The starting design is a nanobody that sits across helices, strands and loops of its target, a PadR N-terminal domain-containing transcription regulator from Lactobacillaceae.

Target: MKIKIPNLVLEAVVLQTLSEEELYGYVITKKIQEVIPISDSTTYPILRRLEQKGFVTTRSAIFDERTRKYYQLTKEGEAQLADAKKEWQTFVEQVNGILGE

Starting design: EVQLVESGGGLVQAGGSLRLFCAASGFTSGFLDIAWLRQAPGKRREWVALIDDDDRPSYAKSVKDRFTISRDNAKNTVSLQMNSLKPEDTAIYFCAKIDFRDDGFTDSWGQGTQVTVSS

A model of the two together, with the target as the first chain:
């Protein structure tokens, strides 16, 4: 992909994957990769940042000294996702207005 | 070391069904997250489905509602029931053990089983 995806958009995409159910990083990554060619490691810094901002919470399952974190949207995360969708739509309309779409 | 062996592949007409099996040998106790992946000629390997240690399934959008992943703990196997098959489902199918970390994951998979869907 020649267009770099803005961080706001990547964050919204990650939040969107969590809109129906809690997921852990492997599944989040694989669902996004169906559509957007991101690397296997792309979502983990994003998830960490979203947790720090309070947009997701986690629960952990421990297996053989390793931790599987499941991520769930918070109410703040749902609001952020809605806001990000509005900002994206406005941006798309502005760009399309110039490009003739 | 856990070894995974896929079976159940074959030739089927579009609209048909197949059931794939993934057998684990060696160390099999504890949590096991098992995924199905597939790779068509000239394409990247893509994720198909996952079953976690609580038997919760997850599916790629392209196969949701057509494929069902399940675990049989008595037989120590994971299976993938594939219904309404399309020519686009033609691929080598691999089962994989997913080892997760806080900052990523690794996977290990078997040799695969061929599924061919004729139009």
């Amino acid at each position: 992909m020649k267009i770099k995806i803005p961080n706001l958009v990547l964050e919204a995409v990650v939040l969107q994957t969590l809109s129906e159910e809690e997921l852990y990083g492997y599944v989040i990554t694989k669902k996004i990769q169906e559509v957007i060619p991101i690397s296997d490691s792309t979502t983990y810094p994003i998830l960490r940042r979203l947790e720090q901002k309070g947009f997701v919470t986690t629960r952990s399952a421990i297996f053989d000294e390793r931790t599987r974190k499941y991520y769930q949207l918070t109410k703040e995360g749902e609001a952020q996702l809605a806001d990000a969708k509005k900002e994206w739509q406005t941006f798309v309309e502005q760009v399309n207005g110039i490009l003739g779409e | 070391e856990v070894q995974l062996v896929e079976s159940g592949g074959g030739l089927v007409q579009a609209g048909g069904s197949l059931r794939l099996f993934c057998a684990a040998s060696g160390f099999t106790s504890g949590f096991l997250d098992i995924a199905w992946l597939r790779q068509a000629p000239g394409k990247r390997r893509e994720w198909v489905a996952l079953i976690d240690d609580d038997d919760r399934p997850s599916y790629a959008k392209s196969v949701k509602d057509r494929f069902t992943i399940s675990r049989d703990n008595a037989k120590n196997t994971v299976s993938l029931q594939m219904n309404s098959l399309k020519p686009e489902d033609t691929a080598i199918y691999f089962c994989a053990k997913i080892d997760f970390r806080d900052d990523g994951f690794t996977d290990s998979w078997g040799q695969g089983t061929q599924v061919t869907v004729s139009s």

Numbering runs sequentially along each chain, not by an antibody scheme. The binder's three variable loops (CDR1 to CDR3) and framework W47 gather around target Y26, while binder D33 and D53 form salt bridges with target R68. Every structure here, and every gain, loss or tie in binding, is computed rather than measured. Each design makes substitutions in the parent, the best binder so far.

## Design 1

Problem: D52 in CDR2 hydrogen-bonds to target Y70. Does D52E reduce binding?

Solution: Yes, predicted binding falls, and the parent stays. No reliable pose emerges. Glutamate keeps the charge, so its extra length is the likely trouble.

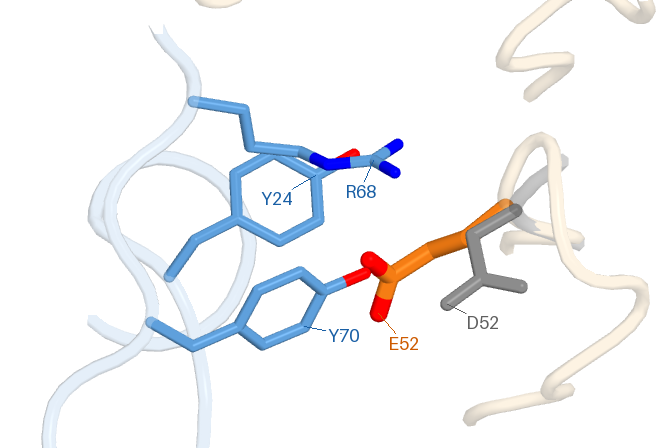
D52E overlaid on the parent's pose, with the old side chain gray, the new one orange and target Y24, R68 and Y70 blue. Each close-up shows one of several predicted models, with close polar atoms joined by dashes; the text follows the consensus of the predictions, so the two can differ.

## Design 2

Problem: F100 in CDR3 rests against target F63, T67 and R68. Should F100N be avoided?

Solution: No, it boosts predicted binding and is carried forward. The smaller, polar asparagine lies against target Y24 instead, an exchange that does not itself explain the gain.

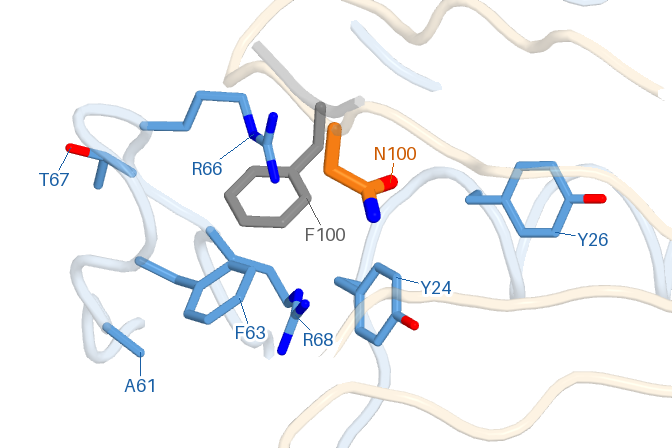
F100N with target Y24, F63, T67 and R68.

## Design 3

Problem: D107 in CDR3 has no lasting contact with the target. Should you worry that D107E might wreck binding?

Solution: No, it is expected to enhance binding, and this design becomes the parent. E107 presses against target Y26, hydrogen-bonds to it and forms a salt bridge with target K30. The extra reach probably pays, despite the like charge of target D40 nearby. Binder D52 and F105 also pick up target R68 and T29 respectively, while binder W47 leaves target K31.

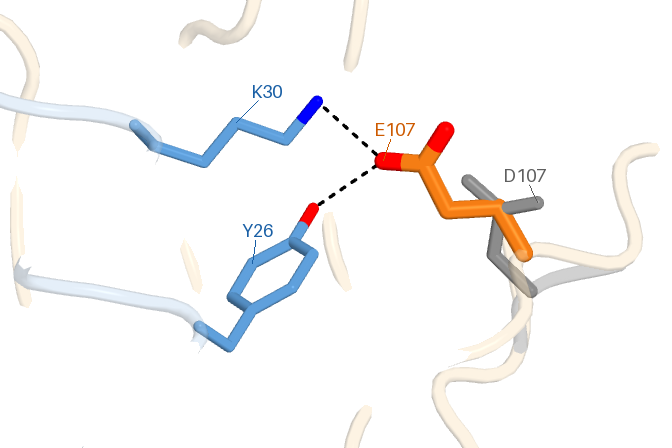
D107E with target Y26 and K30.

## Design 4

Problem: D53 in CDR2 touches target F63 and pairs with the charge of target R68. What does D53S do to binding?

Solution: Nothing notable; predicted binding holds steady, and the parent stays. Serine keeps the F63 contact and hydrogen-bonds to R68, suggesting that this position needs no charge.

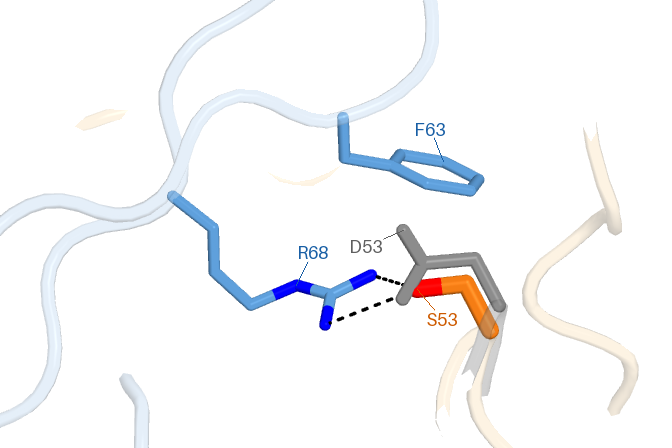
D53S with target F63 and R68.

## Design 5

Problem: Binder D53 meets target F63 and R68; in CDR3, D99 has no stable partner and N100 touches target Y24. Would D53S, D99L and N100F together change binding?

Solution: Yes, the design is predicted to bind more strongly, and all three are kept. S53 hydrogen-bonds to target R68, L99 grazes target R66, and the restored F100 lies against target Y24, Y26 and R68. Binder D33 gains a salt bridge with target R66, and binder D52 a hydrogen bond to target Y24. No single substitution can take the credit.

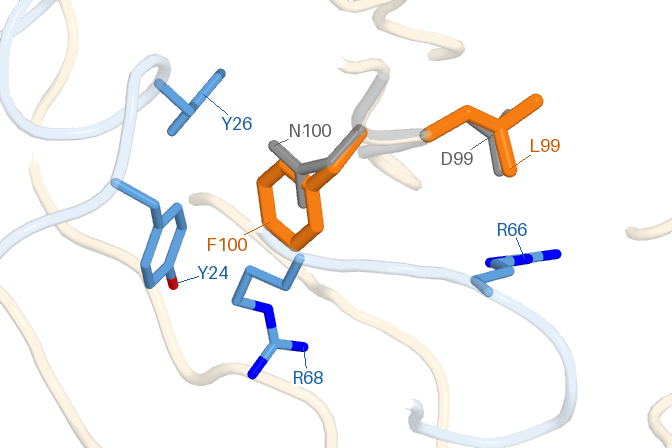
N100F and D99L with target Y24, Y26, R66 and R68.

## Design 6

Problem: I98 in CDR3 leans on target Y26. Does I98V leave binding better or worse?

Solution: Neither; modelled binding looks about equal, so I98 stays. Valine still reaches Y26, so the missing methyl group seems dispensable.

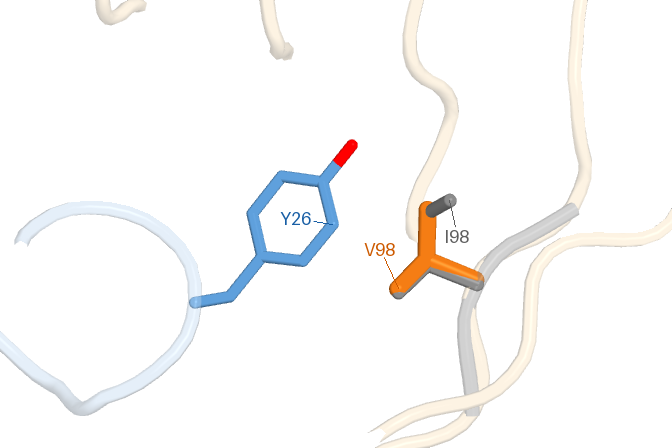
I98V with target Y26.

## Design 7

Problem: D33 in CDR1 forms salt bridges with target R66 and R68. Does D33Y reduce binding?

Solution: Yes, it reduces predicted binding and is dropped. Tyrosine lies against R68 and hydrogen-bonds to it, but the salt bridges vanish, as do hydrogen bonds from binder D52 and S53. A neutral ring probably serves these arginines less well than an acid.

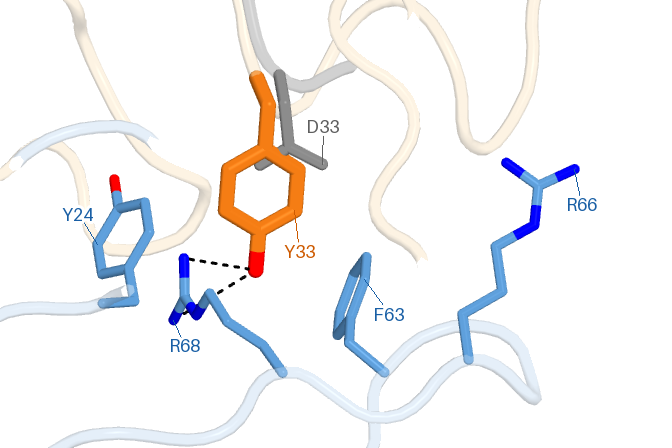
D33Y with target R66 and R68.

## Design 8

Problem: F105 in CDR3 nestles among target Y26, T29, K30, D40 and Y44. Should F105R be avoided?

Solution: Yes, predicted binding drops sharply, and F105 stays. The design has no dependable pose. A flexible, charged chain is likely a poor replacement for a flat, nonpolar ring here.

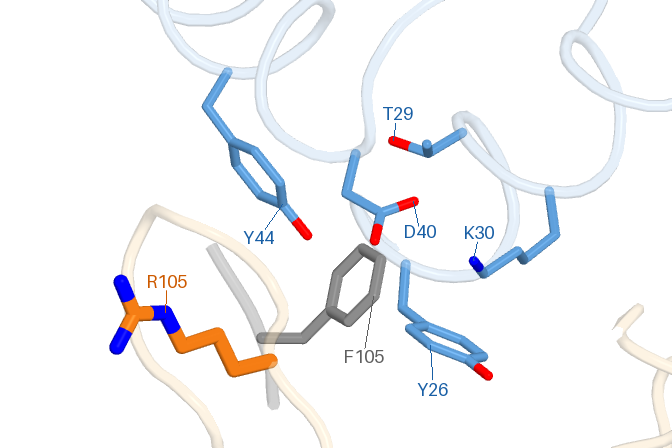
F105R with target Y26, T29, K30, D40 and Y44.

## Design 9

Problem: In CDR3, D102 brushes target Y44, T67 and K69, D103 brushes Y44, and E107 engages target Y26 and K30. Should you worry about combining D102V, D103F and E107Q?

Solution: Yes, binding is predicted to worsen greatly, and the parent stands. No convincing pose emerges. Neutral glutamine cannot keep the salt bridge to K30, but any of the substitutions could be responsible.

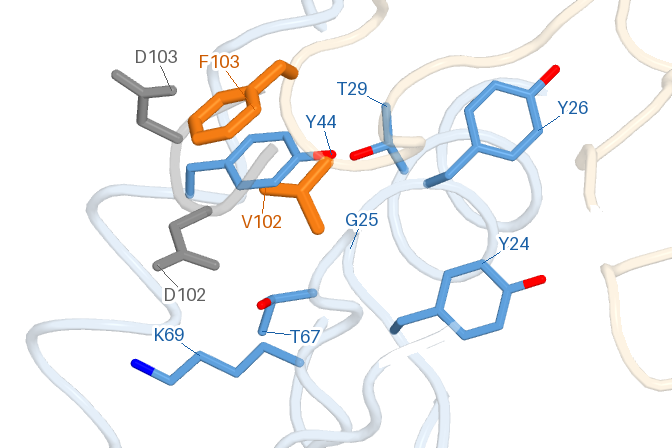
D103F and D102V overlaid on the parent's pose, with target Y26, Y44, T67 and K69.

## Design 10

Problem: Binder D33 pairs with target R66 and R68, binder F100 contacts target Y24, Y26 and R68, and binder E107 holds target Y26 and K30. What do D33N, F100W and E107D together do to binding?

Solution: They weaken predicted binding severely and are discarded. W100 keeps the same neighbours, but N33 only skims R68 and D107 loses its hold. The lost salt bridges are a plausible cause, though the effects cannot be separated.

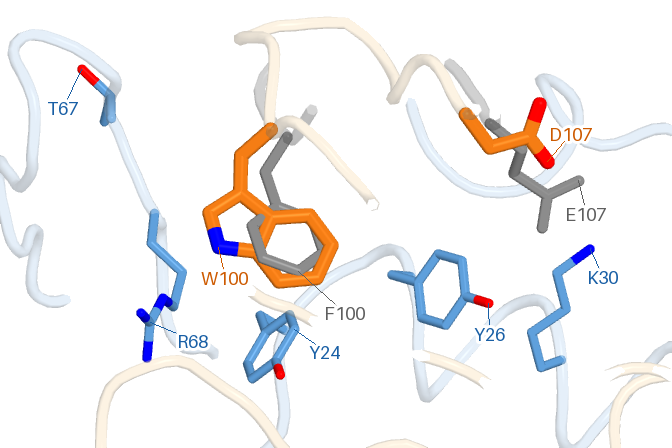
F100W and E107D with target Y24, Y26, K30 and R68.

## Design 11

Problem: G104 in CDR3 lightly touches target Y44. Would G104I make the design bind any differently?

Solution: Yes, far more weakly in the prediction, so glycine stays. Isoleucine finds no steady partner, and contacts shift elsewhere, with binder D33 losing its salt bridge to target R66. The loop may need glycine's small size or backbone freedom.

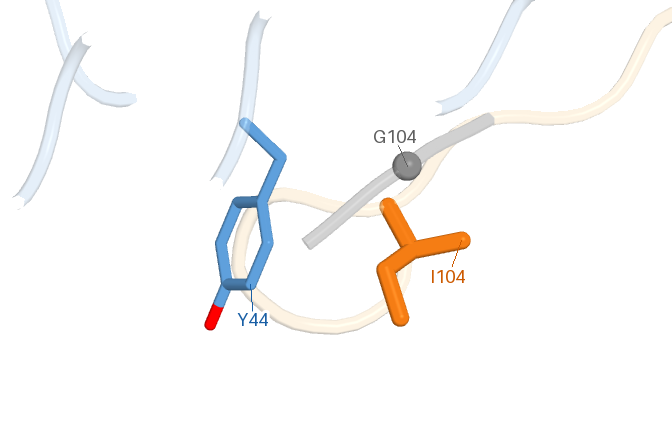
G104I with target Y44.

## Design 12

Problem: Binder I98 sits against target Y26. Is binding better or worse with I98L?

Solution: Neither; computed binding is about equal, and the parent stays. Leucine also meets Y26, so the exact branching appears unimportant.

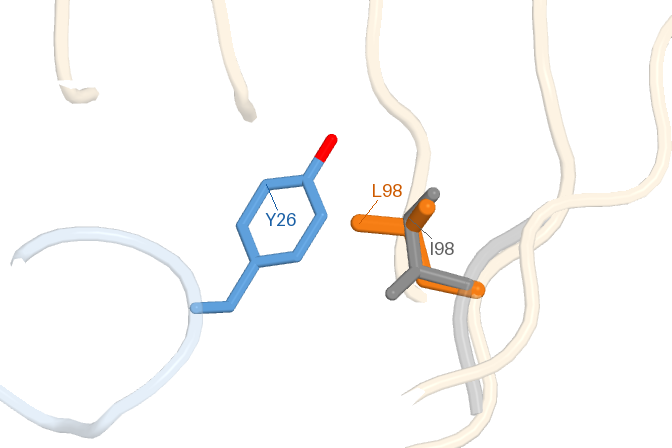
I98L with target Y26.

## Design 13

Problem: Binder D52 now hydrogen-bonds to target Y24 and lies against target R68 in a salt bridge. Does D52A reduce binding?

Solution: No, predicted binding holds, though the parent is retained. Alanine hardly reaches either residue, so those bonds seem to add little overall. This fits the idea that glutamate's problem is its length.

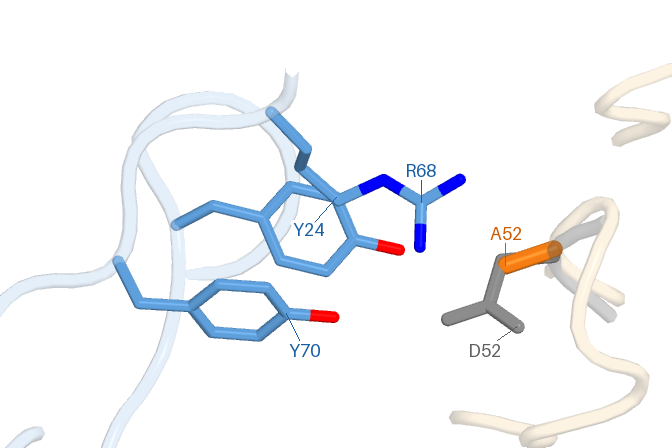
D52A with target Y24, R68 and Y70.

## Design 14

Problem: G30 in CDR1 grazes target D64, binder D52 engages target Y24 and R68, and binder L99 skims target R66. Should the combination of G30S, D52E and L99D be avoided?

Solution: Yes, predicted binding drops steeply, and none is kept. There is no trustworthy pose to inspect. D52E is unfavorable alone in an earlier parent and may contribute, but so may the others.

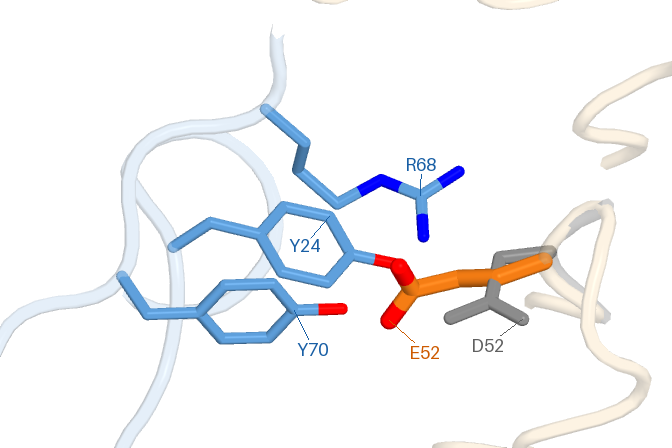
D52E overlaid on the parent's pose, with target Y24, R68 and Y70.

## Design 15

Problem: In CDR3, I98 touches target Y26, F100 meets target Y24, Y26 and R68, and G104 brushes target Y44. Might I98Y, F100Y and G104M together wreck binding?

Solution: Yes, binding is predicted to be far worse, and the parent stays. No pose is reliable. Each substitution adds bulk, so crowding is plausible, with no single culprit established.

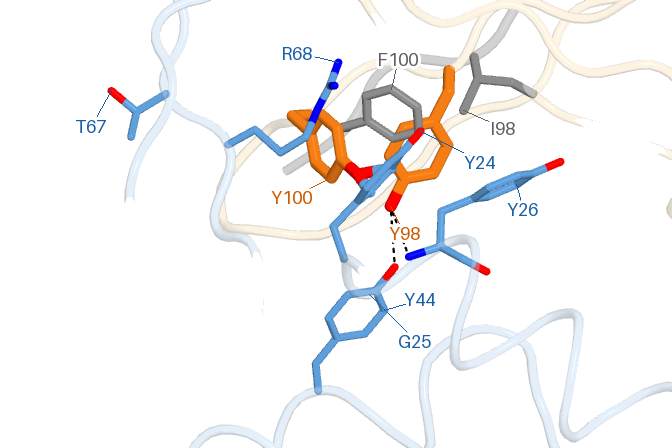
F100Y and I98Y with target Y24, Y26, Y44 and R68.

## Design 16

Problem: Binder F100 rests on target Y24, Y26 and R68. What does F100H do to binding?

Solution: Nothing notable in the prediction, so F100 stays. Histidine keeps Y24 and R68 but loses Y26, and binder D33 loses its salt bridge to target R66. As with asparagine, a polar residue seems acceptable here.

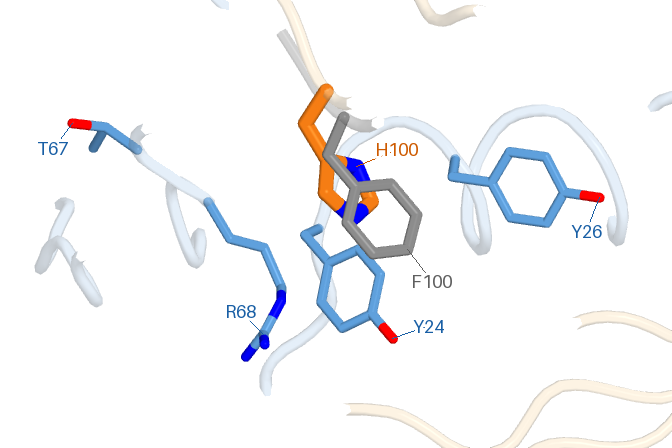
F100H with target Y24, Y26 and R68.

## Design 17

Problem: Binder I98 contacts the ring of target Y26. Would I98F make the design bind any differently?

Solution: Yes, it is predicted to bind much more weakly and is set aside. No clear pose emerges. Since valine and leucine are tolerated, the larger, rigid ring probably does not fit.

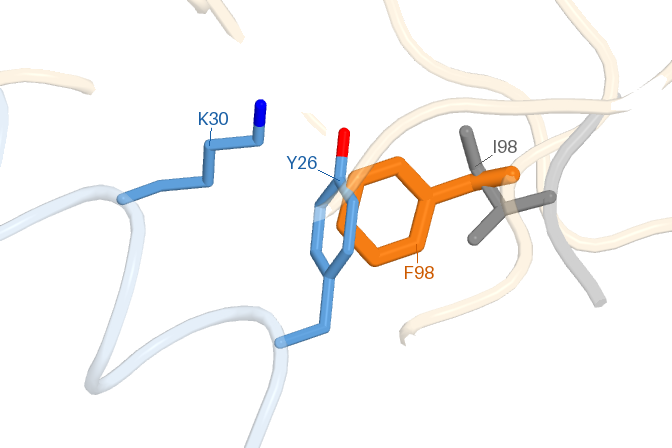
I98F overlaid on the parent's pose, with target Y26 and K30.

## Design 18

Problem: Binder F105 lies among target Y26, T29, K30, D40 and Y44. Does F105T leave binding better or worse?

Solution: Far worse, by prediction, and the parent stays. Threonine touches Y26 and hydrogen-bonds to Y44 but loses the rest. That bond apparently cannot replace the ring's broad packing.

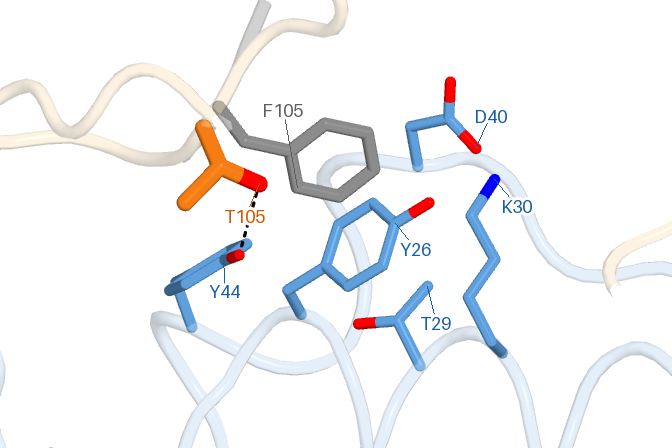
F105T with target Y26, T29, K30, D40 and Y44.

## The resulting binder

The best overall is design 5, predicted to bind far better than the start. It carries D53S, D99L and D107E, with position 100 back at phenylalanine.

Final design: EVQLVESGGGLVQAGGSLRLFCAASGFTSGFLDIAWLRQAPGKRREWVALIDSDDRPSYAKSVKDRFTISRDNAKNTVSLQMNSLKPEDTAIYFCAKILFRDDGFTESWGQGTQVTVSS

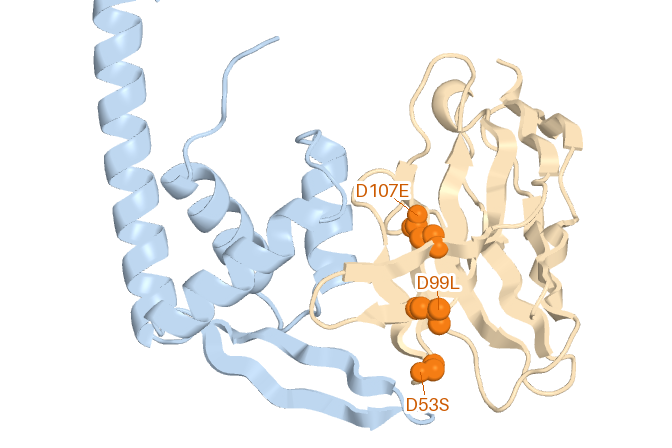
The final complex, with the target pale blue, the binder pale orange and the side chains changed by D53S, D99L and D107E as orange spheres.

The predictions favor a binder that surrounds target Y26 and offers acids to the target's basic residues. Binder W47 and L50 contribute to that packing, though neither is varied. In CDR3, the preferred pattern is a medium aliphatic side chain at 98, glycine at 104, phenylalanine at 105, and glutamate at 107 to reach target Y26 and K30. In CDR1, aspartate at 33 suits target R66 and R68.

Other binder positions look more forgiving: 52 accepts alanine, 53 serine and 100 histidine. The predictions argue against aromatic rings at 33 or 98, glutamate at 52, bulk at 104, and trading the ring at 105 for a charged or small polar side chain.